# Minibinder changes against a Peribacillus DUF2521 family protein

The binder covered a mostly helical surface of a DUF2521 family protein from Peribacillus. An aromatic patch lay at one end, and a stretch of aliphatic side chains bordered by charged residues lay at the other.

Target sequence: MGGTIVNVIMDLQERQREKQIKYERRILRELSLEQVKKRFVQYFDKGYIDVVEEGCLDIAIEAFLLGAHYSKFGYYGESEEEVRARCFQEEKYLVDTLFHFIRYWGKIGSNENFEEGLYYRCEGYVEAWWKDGFKTGEKRHKMKLH

Starting binder, 77 residues: MSEELRKAAEEFEEALENNPDDEELLAKKLKELYEAAKEEAAETGNPEYVEAVKEVGREIQRAFFGPPSRLLLLREQ

A model of the two together, with the target as the first chain:
């Protein structure tokens, strides 16, 4: 069977993905949909309507999980700032994706002046979720060791 | 449906058919369609086309950025 090695690799990748999803489900037990929606409104109020809400909530959860994923380094003694430096490119990708998303799609049904300060709001939004995820992940690491 | 709304819908469909990967063009044409739908809703009192354009917008966004897989994962709890 010419595909035996490919089948083993695909099986290992599937097992890795299953483990990742299980981890993410455990972390997300600490996060409620109400929480996610509330902060969305705080950062992107009535100027950004329900057309973009779904994507913005999804990015918030990604940022939360990113912070939680890297939280082990904080548990091992690194400062929050040092840990953010480790995932700078991943965090920047989320900020840039969110900014691009809102810049092109957020104008549909929104007021004309929403772009002022948009990049800084996107940075703040992603940062806030990253920090909450980081703290949540640190708590879980401490509990597992004790 | 008004002639302006019909024309905007045709232009969006042409953009989608001919330039399915041009995010900027599709977003621009969808905004124009949304504005035409709002004008018709204001004239007729019927917001159905406004709501339809919003749903189309969400569908196109999912095509470019993927389904909201993390949000769905959160909701499964």
């Amino acid at each position: 069977m010419g595909g035996t090695i490919v089948n083993v690799i695909m099986d290992l990748q599937e097992r890795q993905r299953e483990k990742q999803i299980k981890y993410e489900r455990r972390i997300l037990r600490e996060l409620s949909l109400e929480q996610v929606k509330k902060r969305f409104v705080q950062y992107f109020d009535k100027g950004y309507i329900d057309v973009v809400e779904e994507g913005c909530l999804d990015i918030a959860i990604e940022a939360f999980l990113l912070g939680a994923h890297y939280s082990k380094f904080g548990y091992y003694g690194e400062s929050e700032e040092e840990v953010r430096a480790r995932c700078f490119q991943e965090e920047k990708y989320l900020v840039d994706t969110l900014f691009h998303f809102i810049r092109y799609w957020g104008k549909i049904g929104s007021n004309e002046n929403f772009e002022e300060g948009l990049y800084y709001r996107c940075e703040g939004y992603v940062e806030a979720w990253w920090k909450d995820g980081f703290k949540t992940g640190e708590k879980r690491h401490k509990m597992k060791l004790h | 449906m008004s002639e302006e709304l019909r024309k905007a819908a045709e232009e969006f469909e042409e953009a989608l058919e001919n330039n399915p990967d041009d995010e900027e063009l599709l977003a621009k044409k969808l905004k124009e369609l949304y504005e035409a739908a709002k004008e018709e809703a204001a004239e007729t009192g019927n917001p159905e086309y406004v709501e339809a354009v919003k749903e189309v917008g969400r569908e196109i966004q999912r095509a470019f950025f993927g389904p909201p897989s993390r949000l769905l994962l959160l909701r499964e709890q």

Binder helices 2 and 3 met the aromatic patch around target W105, while helix 4 lay along target D58 and I61. All structures and effects on binding were computed, with outcomes reflecting a prediction model's judgment of the interface rather than any measurement. Each design was built on and compared with the current lead, initially the starting binder.

## 1. L71W

L71W in helix 4 ranked far lower. The leucine had packed against target E54, L57 and I61, with its backbone hydrogen-bonded to D58. The tryptophan design had no reliable pose, suggesting that the ring was too bulky here.

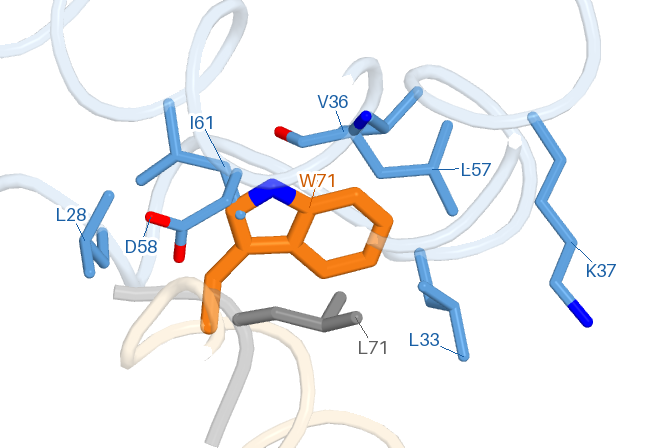
L71W overlaid on the earlier pose near target L57, D58 and I61, with the old side chain gray, the new one orange and target residues blue. In every panel, a dashed line is a polar contact in that particular model; the description keeps to bonds found in a majority of the models.

## 2. R58M and F64M

Combining R58M and F64M in helix 3 gave a far lower ranking. The arginine had rested on target V51 and the phenylalanine on W105. The new pose was uncertain, and the effects of losing a charge and a ring could not be separated.

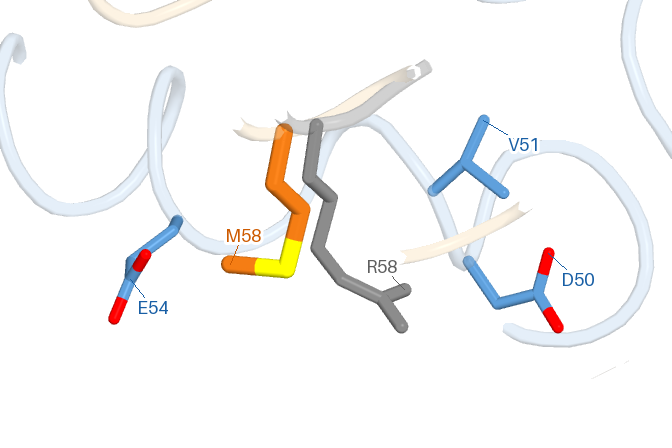
R58M beside target D50, V51 and E54.

## 3. Q61I

Q61I in helix 3 ranked higher and became the current lead. Isoleucine kept the glutamine's contacts with target V51, F101 and W105, and probably suited these hydrophobic neighbors better than a polar amide. Elsewhere, binder R70 gained packing on target L65.

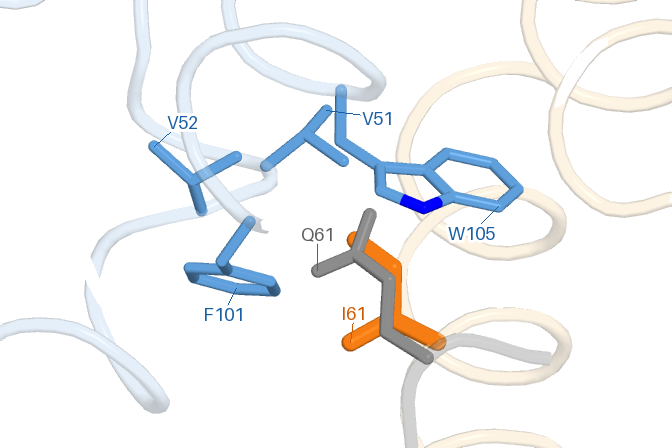
Q61I among target V51, F101 and W105.

## 4. E23Y

With E23Y in helix 2, the design ranked far lower and could not be placed reliably. The glutamate had hydrogen-bonded to target H100 and W105 and packed against Y104. A neutral, bulkier ring presumably could not reproduce that arrangement.

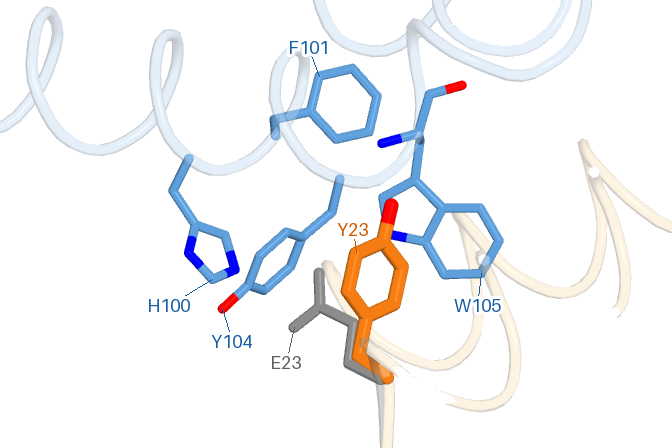
E23Y overlaid on the earlier pose near target H100, Y104 and W105.

## 5. R70V

R70V in helix 4 ranked far lower. Arginine had formed salt bridges with target E24 and E62 and lain across D58, I61 and L65. No dependable pose emerged with valine, which was probably too short to cover that surface.

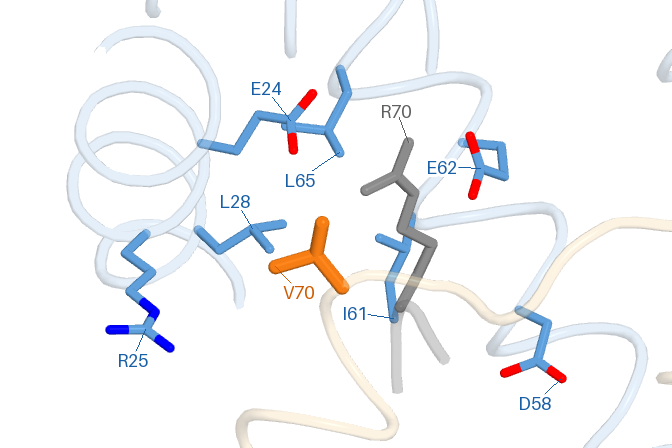
R70V near target E24, I61, E62 and L65.

## 6. G57L

The helix 3 change G57L ranked lower. Glycine had only grazed target V51, whereas leucine packed on V51, W105 and I108. However, binder E23 lost its hydrogen bond to target W105 and binder E24 left target Y104, so the added bulk may have displaced helix 2.

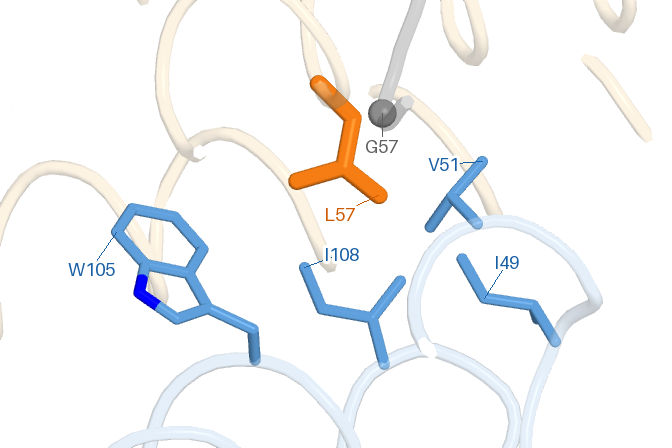
G57L beside target V51, W105 and I108.

## 7. L74F

L74F in helix 4 ranked far lower, with no trustworthy pose. Leucine had sat against target L33 and I61, where a rigid ring may have fitted poorly despite being hydrophobic.

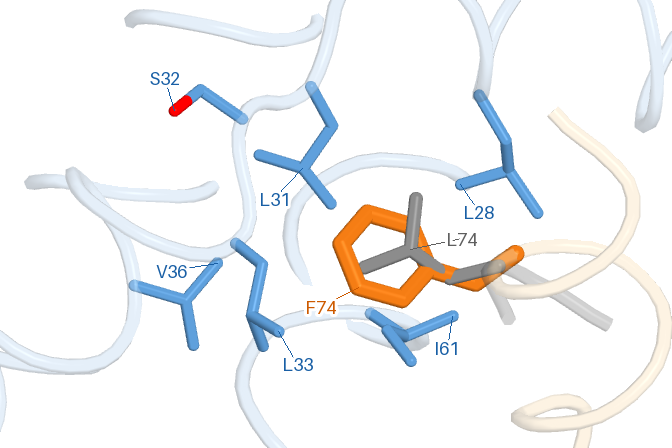
L74F near target L31, L33 and I61.

## 8. E35V and I61R

Together, E35V and I61R ranked far lower and left the pose unresolved. The helix 2 glutamate had only brushed target S110 and N111, while the isoleucine had packed on V51, F101 and W105. Placing a charge in that hydrophobic cluster was the likelier cause, though it was not isolated.

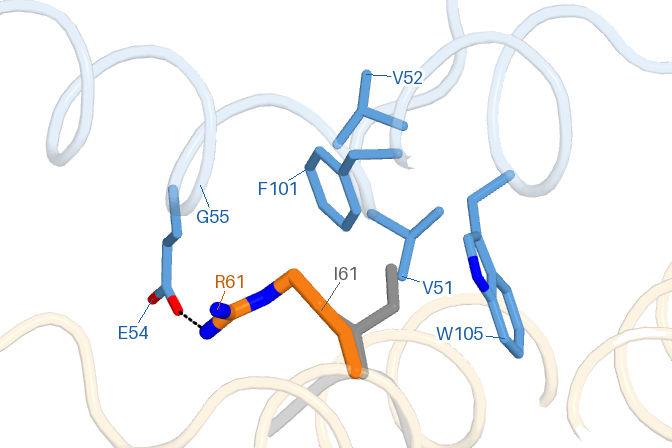
I61R among target V51, F101 and W105.

## 9. F65Y

F65Y in helix 3 ranked higher and joined Q61I in the current lead. Phenylalanine had packed on target H100 and F101, while tyrosine kept only F101. A hydroxyl might suit the edge of an aromatic patch, but these contacts did not explain the gain.

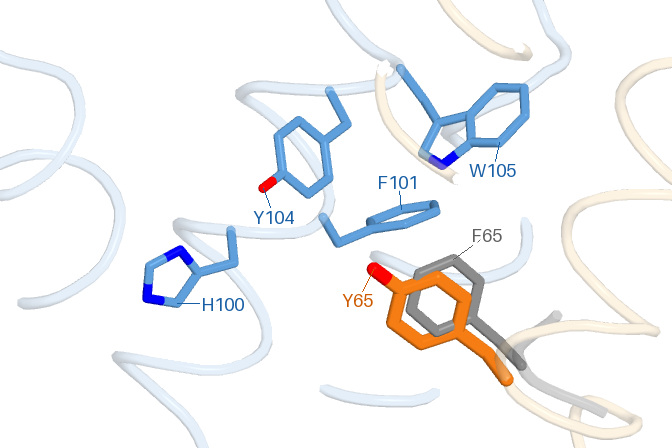
F65Y beside target H100 and F101.

## 10. K31P and K54D

The design carrying K31P and K54D ranked lower. In helix 2, proline gave up most of the lysine's contact with target K107 and I108, and may have strained the helix. In helix 3, aspartate replaced packing on target V51 with a negative charge close to D50. Either could have contributed.

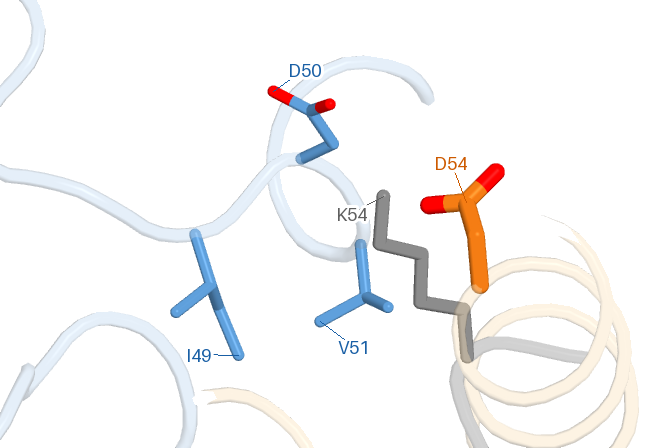
K54D near target D50 and V51.

## 11. A27L

A27L in helix 2 ranked far lower and yielded no credible pose. Alanine had nestled against target Y104 and W105, apparently leaving little room for a larger side chain.

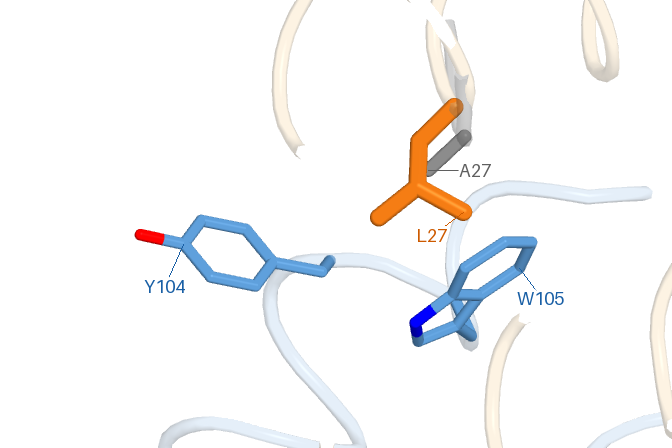
A27L overlaid on the earlier pose against target Y104 and W105.

## 12. E23F

A far lower ranking followed E23F. Glutamate had packed on target Y104 and W105 and accepted a hydrogen bond from the latter, which phenylalanine's ring could not do. As with tyrosine, the pose was uncertain, suggesting a preference for a slimmer, polar side chain.

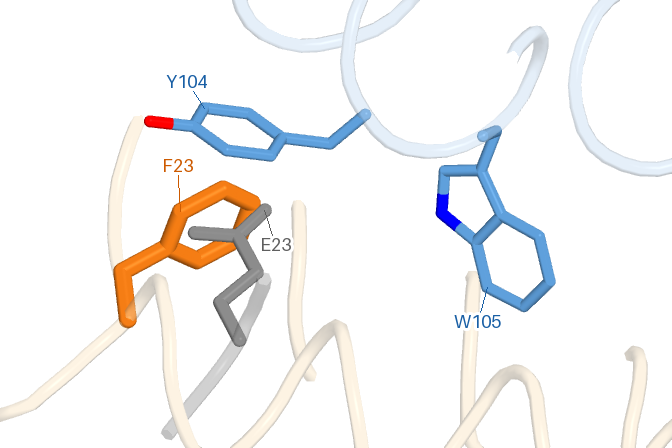
E23F beside target Y104 and W105.

## 13. L71F

L71F ranked far lower. The ring touched target L33 and I61, but the leucine's packing on E54 and L57 and its backbone hydrogen bond to D58 were gone. Binder L73 also left target R25 and L28, as though the ring had unseated helix 4.

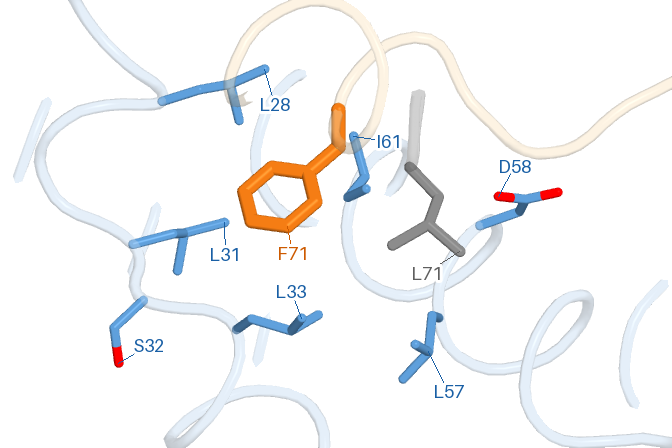
L71F near target L33, L57, D58 and I61.

## 14. I61D and R70V

Pairing I61D with R70V ranked far lower, without a reliable pose. Aspartate put a charge where isoleucine had met target V51, F101 and W105, and valine removed the arginine's reach to E62 and L65. R70V had already ranked far lower alone, so the aspartate's share was unknown.

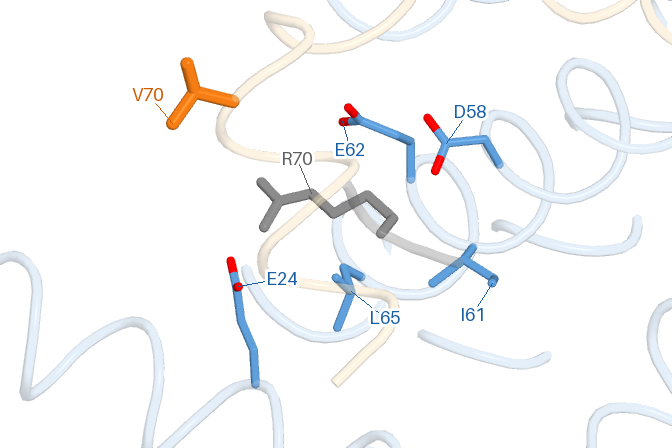
R70V overlaid on the earlier pose near target E24, I61 and E62.

## 15. I61L and L74M

I61L with L74M ranked lower. Both retained the old contacts, with leucine adding target V52 and methionine adding S32 and V36. Meanwhile, binder L30 and K31 lost packing on target I108 and K107, respectively. Broader contact did not ensure a better predicted fit, and neither change could be singled out.

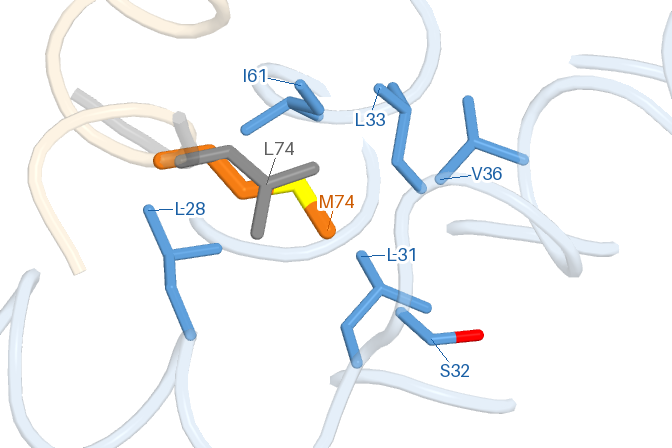
L74M among target L31, S32, L33, V36 and I61.

## 16. A27V and L73F

The combination of A27V and L73F ranked lower. Valine added target K107 to the alanine's contacts, and phenylalanine kept the leucine's packing on R25 and L28. Helix 4, however, lost the backbone hydrogen bond from binder S69 to target D58 and the salt bridge from binder E76 to target R25. Extra bulk at either position may have shifted it.

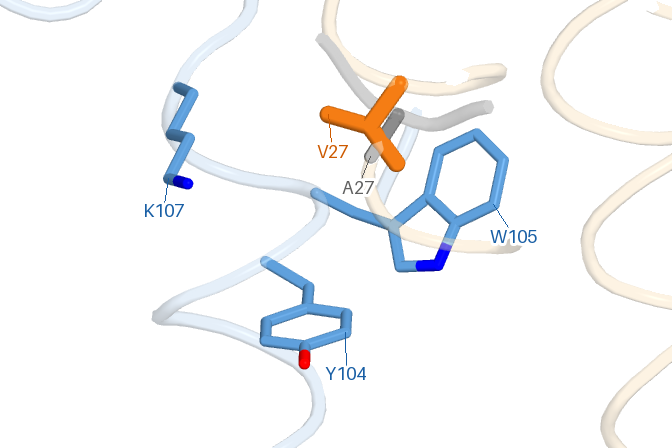
A27V against target Y104, W105 and K107.

## 17. L30Y and R70Y

L30Y plus R70Y ranked higher, and both entered the current lead. In helix 2, Y30 kept target W105 and exchanged I108 for V51, while neighboring binder K31 gained hydrogen bonds to the target backbone at Y104 and K107. Binder Y70 lost the arginine's salt bridges but retained its backbone bond to target D58 and its packing on D58, I61, E62 and L65. Given the valine result, coverage there may have mattered more than charge, although neither tyrosine was tested alone.

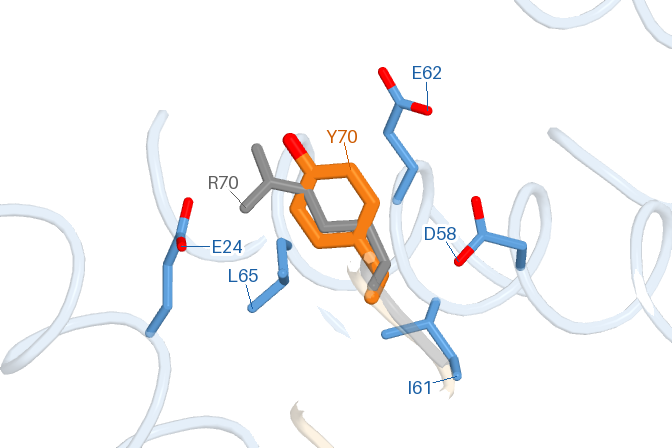
R70Y across target D58, I61, E62 and L65.

## 18. Q77Y

At the binder's C-terminus, Q77Y ranked lower. Glutamine had lightly touched target R25, L28 and R29, whereas tyrosine packed on L33. Binder K31 lost its hydrogen bond to target K107, and binder R58 replaced R62 in the salt bridge to target E54. These distant shifts offered no clear explanation.

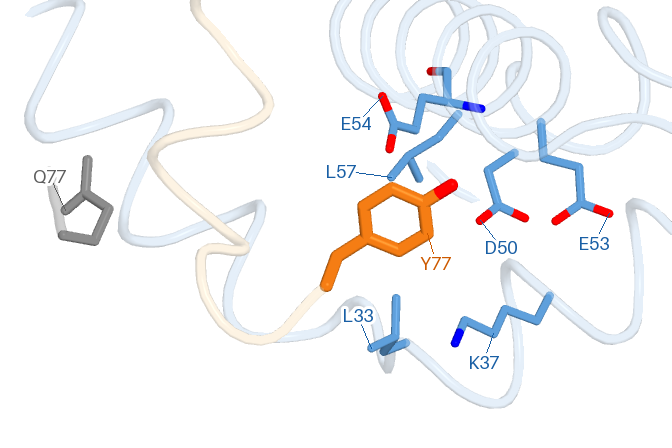
Q77Y near target L33, with the old binder overlaid on the new pose.

## 19. L71W

Introduced into the current lead, L71W ranked lower. The pose shifted, and tryptophan lay on target E24, R25 and L28, away from the leucine's site on E54, L57 and I61 and without the backbone bond to D58. This again suggested that the site could not accommodate a ring.

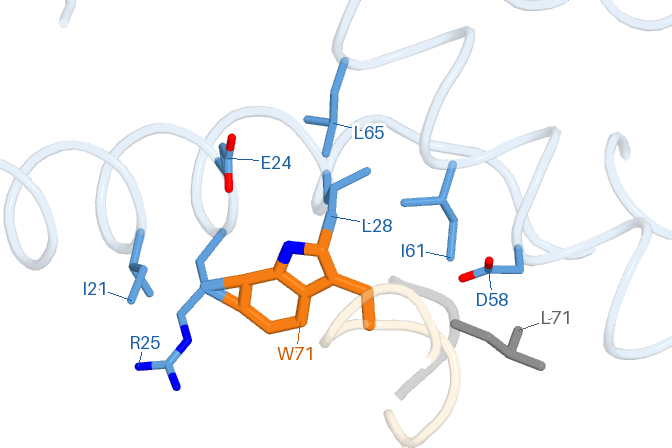
L71W near target E24, R25 and L28.

## The final design and what the predictions favored

Design 17 was the best overall, carrying L30Y, Q61I, F65Y and R70Y. It ranked far higher than the starting binder and had a confidently predicted interface.

Final sequence: MSEELRKAAEEFEEALENNPDDEELLAKKYKELYEAAKEEAAETGNPEYVEAVKEVGREIIRAFYGPPSYLLLLREQ

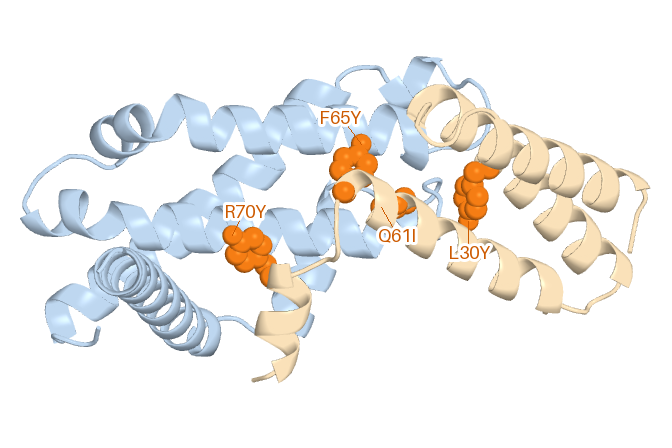
The final complex, with the target pale blue, the binder pale orange and side chains differing from the start as orange spheres.

At the aromatic patch, the predictions favored a hydrophobic isoleucine at binder position 61 against target V51, F101 and W105. Tyrosine was preferred at binder position 65, and in the final model it hydrogen-bonded to target H100. Binder positions 27 and 57 did best when small, and position 23 as a hydrogen-bonding glutamate. Binder Y30, I60 and F64 also covered target W105, though their individual contributions were not established.

Along helix 4, the predictions favored leucine at binder positions 71 and 74 and a large side chain, arginine or tyrosine, at 70. Backbone hydrogen bonds from binder residues 69 to 71 appeared to anchor this helix on target D58.

The changes to avoid were rings at binder positions 23, 71, 74 and 77, leucine at 27 or 57, and valine at 70. Charge at binder position 61, proline at 31 and an acid facing target D50 also looked unfavorable, but were seen only in paired changes.